Side-chain replacements in a minibinder against ribonuclease VapC

The surface this binder covered on the bacterial ribonuclease VapC was largely helical, a patch of small and hydrophobic side chains bordered by arginines and some acidic residues. The binder was a helical protein of 66 residues. All structures and binding effects here were a model's predictions, presumably sensible, and none was measured.

Target sequence: MKLLDTNVLSALMRREPDARVVAWLDAQEPETVWTTTITVFEARYGLALLSEGRRRQALLASLEALLEDDLRWRVLPLDARAATLAAELAARRRRQGRPVDLRDTLIAGIALAHRATIVTRNRRHFADLEVDVVNPWAAD

Starting binder: MSEEEELEEELEEIEEEIEEMLEESGGDMDEEDAYYVLRFWYGDEMAELAIAIFREVKEERRRRRR

In the starting model, the binder's second helix laid Y36, V37, F40 and W41 against the target, while glutamates on its first helix paired with target arginines. Every replacement was made in the binder, always on the running best, which at first was this starting sequence.

The first design combined Y to K at position 36 with E to L at position 45, and the modelled interface deteriorated sharply. Binder Y36 had rested on target Y45 and L49, whereas E45 had only grazed target H125. Losing the aromatic packing was a plausible cause, but the new binder could not be placed reliably.

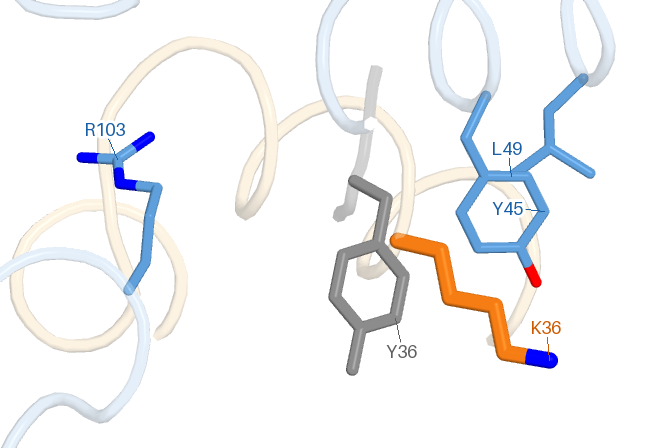
Y to K at position 36 near target Y45, L49 and R103, with the old side chain gray, the new one orange and target residues blue. These views use one predicted model apiece and draw its polar contacts as dashes; some don't hold up in repeat predictions, and the text doesn't count them.

E to D at position 10 with E to R at position 17 gave a large predicted loss. The glutamates had formed salt bridges with target R121 and R55, respectively. No dependable pose emerged, although a shorter acid might not reach its partner and an arginine could repel R55.

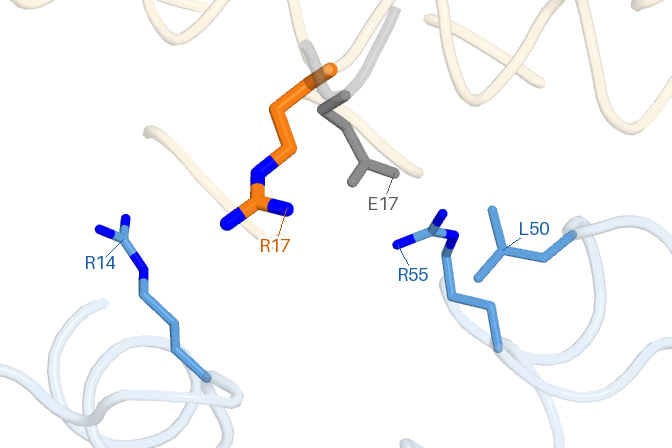
E to R at position 17, with target R14, L50 and R55.

With E to K at position 20 and F to L at position 40, computed binding went down. The lysine still lay against target R55 but could not keep the salt bridge. Binder F40 had packed against target T6, L9, S10, M13 and A43. Leucine kept T6, A43 and a backbone hydrogen bond to S10 and added G46, but no longer reached L9 or M13, suggesting a less complete fit.

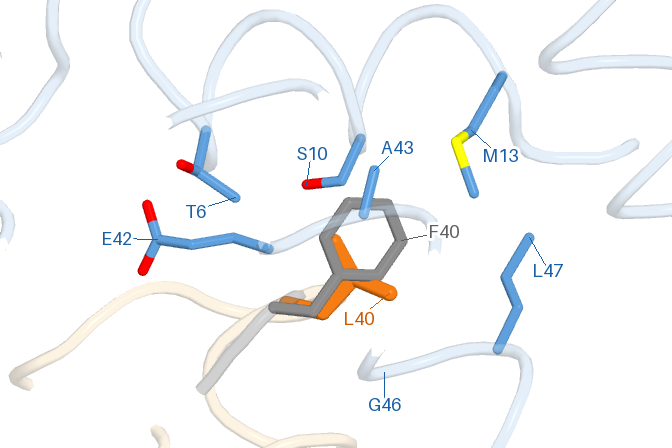
F to L at position 40 among target T6, S10, M13, A43 and G46.

The design carrying V to I at position 37 and R to F at position 39 was predicted to bind worse. Isoleucine touched target L49 and L50 just as valine had. Phenylalanine removed a possible repulsion from target R103, but gave up salt bridges to target E42 and D101 for packing on E42 and R103, perhaps a poor trade at so charged a site. Binder M21 also left target L50.

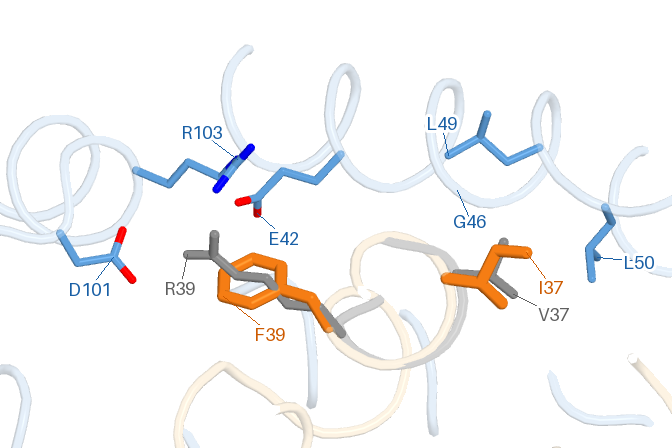
R to F at position 39 and V to I at position 37, with target E42, L49, L50, D101 and R103.

Next came E to Q at position 13 and W to L at position 41, and the modelled interface improved. Position 13 stayed at the margin, near target R14. Leucine lost tryptophan's packing on target S10, R14 and L59, yet made backbone hydrogen bonds to R14 as well as S10. Binder E10 and E20 gained salt bridges to target R14 and R15, respectively, while E24 and R39 lost pairings. The smaller side chain may have let the helix settle differently, though neither replacement was tested alone. Both entered the running best.

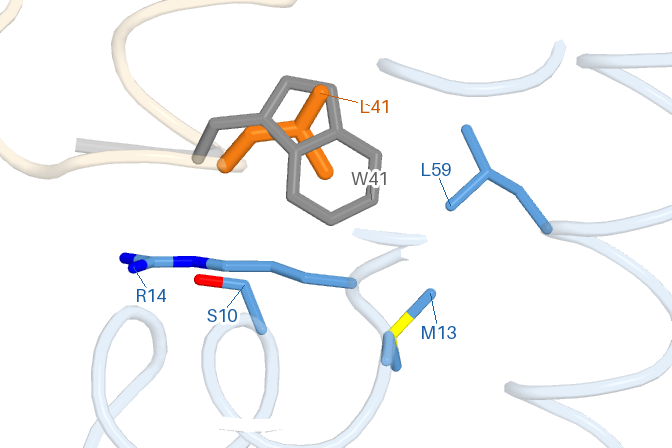
W to L at position 41 beside target S10, M13, R14 and L59.

E to D at position 24 together with V to E at position 37 was predicted to destabilize the complex. Binder E24 had hydrogen-bonded to the backbone of target R54 and R55, and V37 had sat on target G46 and L50. Both new acids paired with target R55 in a shifted pose, and binder Y36 came off target Y45. The new salt bridges apparently did not repay the disturbed packing.

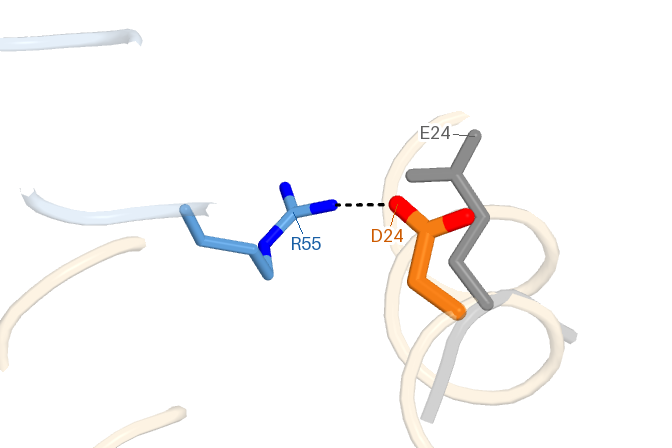
E to D at position 24 near target R55, with the old binder superimposed on the new pose.

Q to F at position 13 plus E to R at position 45 brought a predicted loss. Phenylalanine packed against target E16, which glutamine had only brushed. However, binder E45 had by now been pairing with target R124, and the arginine found no stable partner, which may have outweighed that packing.

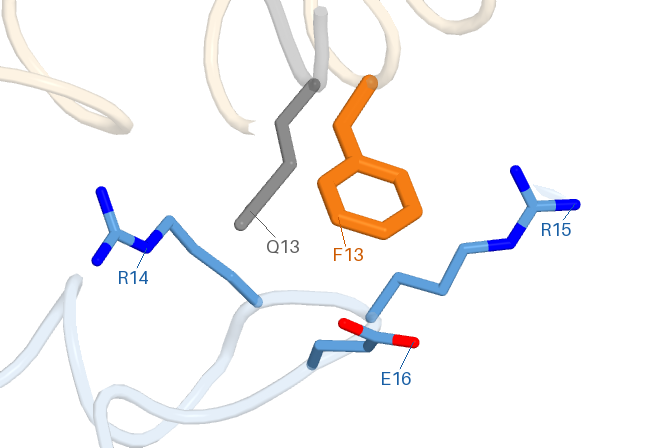
Q to F at position 13, with target R14, R15 and E16.

After D to R at position 33 and Y to W at position 42, computed binding was essentially unchanged, so neither was kept. Position 33 still leaned on target L49 despite the reversed charge, and tryptophan lay against target R14 as tyrosine had. Both contacts seemed tolerant of these side chains.

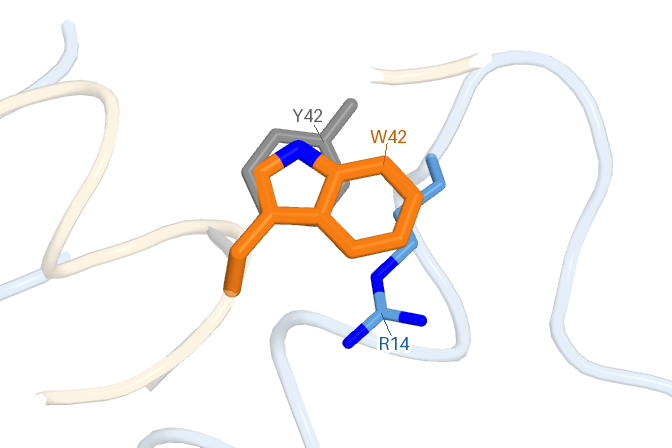
Y to W at position 42 next to target R14.

Q to Y at position 13 with D to M at position 33 was predicted to bind much worse. Tyrosine lost glutamine's light touch on the target, while methionine kept the contact with target L49. Elsewhere, binder E10, E20 and Y36 lost their contacts with target R14, R55 and L49, respectively. The replaced residues' own contacts did not explain so large a drop.

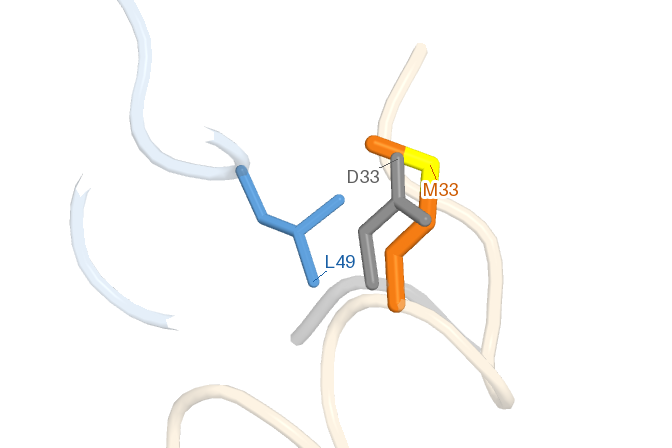
D to M at position 33 next to target L49.

When V to I at position 37 accompanied F to I at position 40, the modelled interface deteriorated greatly. Binder I37 stayed on target L50 and exchanged G46 for L49. I40 lost phenylalanine's packing on target T6 and E42 and its backbone hydrogen bonds to N7 and S10, reaching G46 and L47 instead. The binder shifted, and its E6 and E10 lost their salt bridges. A beta-branched side chain was probably a poor substitute for the flat ring.

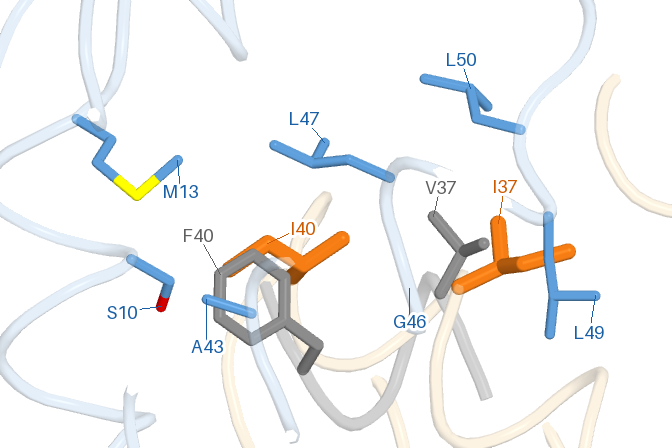
F to I at position 40 and V to I at position 37, with target S10, M13, A43, L47, L49 and L50.

Pairing E to M at position 10 with F to M at position 40 lowered computed binding. Binder M10 merely packed on target R121, where glutamate had bridged to R14 and R121. M40 kept target A43 and added G46 and L47, but lost the ring's packing on T6, S10, M13 and E42. Hydrophobicity alone appeared insufficient there.

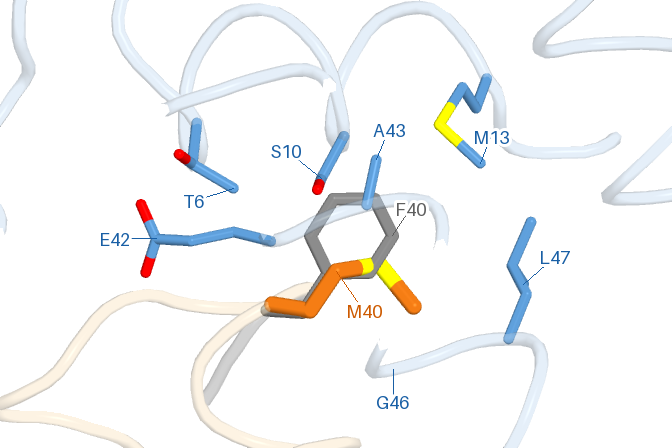
F to M at position 40 among target T6, S10, M13, A43, G46 and L47.

V to D at position 37 and E to D at position 45 were predicted to destabilize the complex severely. Like glutamate before it, D37 abandoned target G46 and L50 for a salt bridge with R55, and the pose moved. The shorter D45 lost target R124 and only skimmed N122. Either change could have contributed.

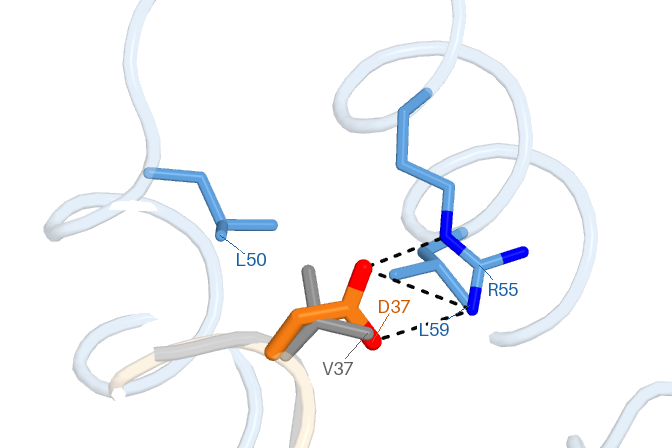
V to D at position 37 near target L50, R55 and L59, with the old binder overlaid on the new pose.

E to M at position 17 with E to D at position 20 produced a predicted gain. Methionine exchanged a salt bridge with target R55 for packing on both L50 and R55. D20 stayed against target R55 without the earlier bridge to R15, and binder V37 regained target L49. An arginine has a nonpolar stem, and beside a leucine it may offer methionine a good surface. The pair joined the running best.

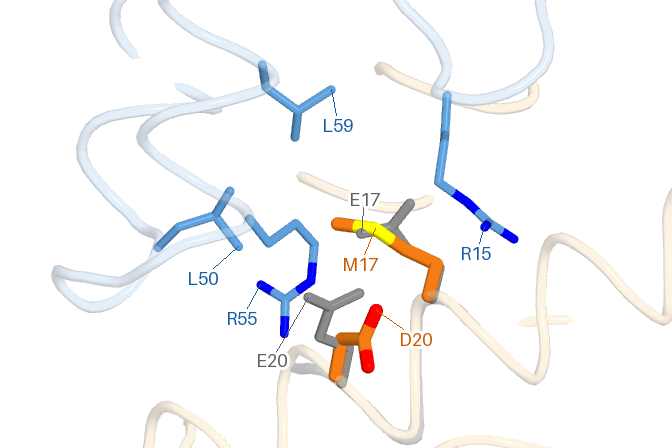
E to M at position 17 and E to D at position 20, with target R15, L50, R55 and L59.

With E to M at position 10 and E to D at position 24, computed binding went up, and both were carried forward. M10 packed on target R14 in place of salt bridges to R14 and R121. D24 gave up hydrogen bonds to the target backbone and only brushed the stretch from S51 to R55. These contacts did not readily explain the gain. Each replacement had appeared in a losing design, suggesting that its partner or the surrounding sequence mattered.

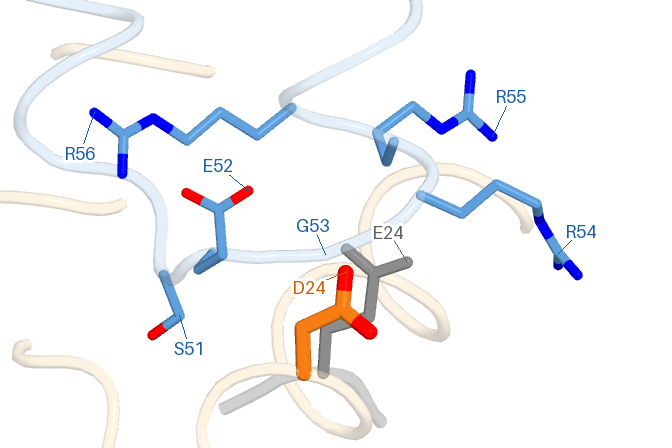
E to D at position 24 beside target S51 through R56.

E to A at position 3 and L to F at position 7 made no appreciable difference to predicted binding, and the running best stood. Neither position held a lasting contact with the target before or after.

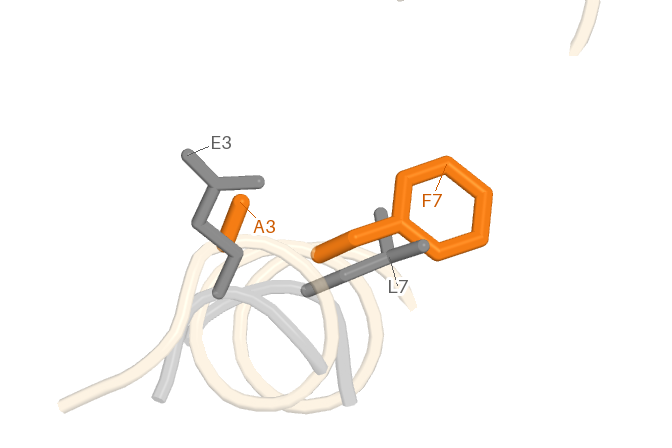
E to A at position 3 and L to F at position 7, with no target residue near enough to draw.

Q to Y at position 13 combined with F to L at position 40 caused a large predicted loss. Tyrosine made fuller contact with target E16, but leucine packed only on target S10 and A43, losing T6, M13, E42 and the hydrogen bond to N7. Binder L41 also lost its hydrogen bond to target S10, and E6 its bridge to target R20. This again suggested an underfilled site, though the tyrosine may have shared the blame.

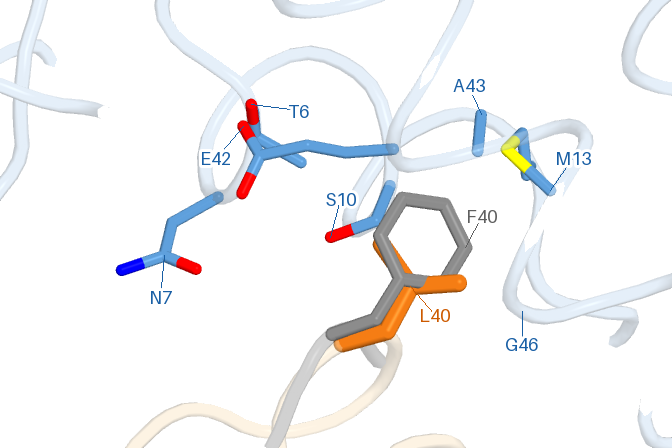
F to L at position 40 among target T6, N7, S10, M13, E42 and A43.

The overall best design carried M10, Q13, M17, D20, D24 and L41. It was predicted to bind far better than the start, with a confidently modelled interface in which binder D20 paired with target R15 and R55, and L41 touched target L59.

Final binder: MSEEEELEEMLEQIEEMIEDMLEDSGGDMDEEDAYYVLRFLYGDEMAELAIAIFREVKEERRRRRR

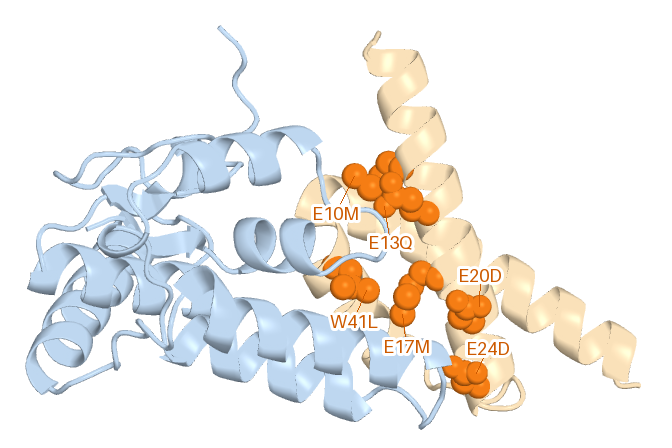
The whole final complex, with the target pale blue, the binder pale orange and side chains that differ from the start as orange spheres.

Since replacements always came in pairs, the lessons for single positions remained inferences. The predictions favored phenylalanine at binder position 40, spanning target T6, S10, M13, E42 and A43, with tyrosine at 36 and valine at 37 covering the target helix around G46 and L49. They also favored leucine over tryptophan at 41, and methionines at 17 and 10 against target L50 and the arginines R55 and R14. Around that core, they favored keeping arginine at 39 and acids at 20 and 45, the latter two facing target arginines. The choices to avoid, each seen only in predicted losses, were leucine, isoleucine or methionine at 40, an acid or isoleucine at 37, lysine at 36, an aromatic at 13, and positive charge at 17, 20 or 45.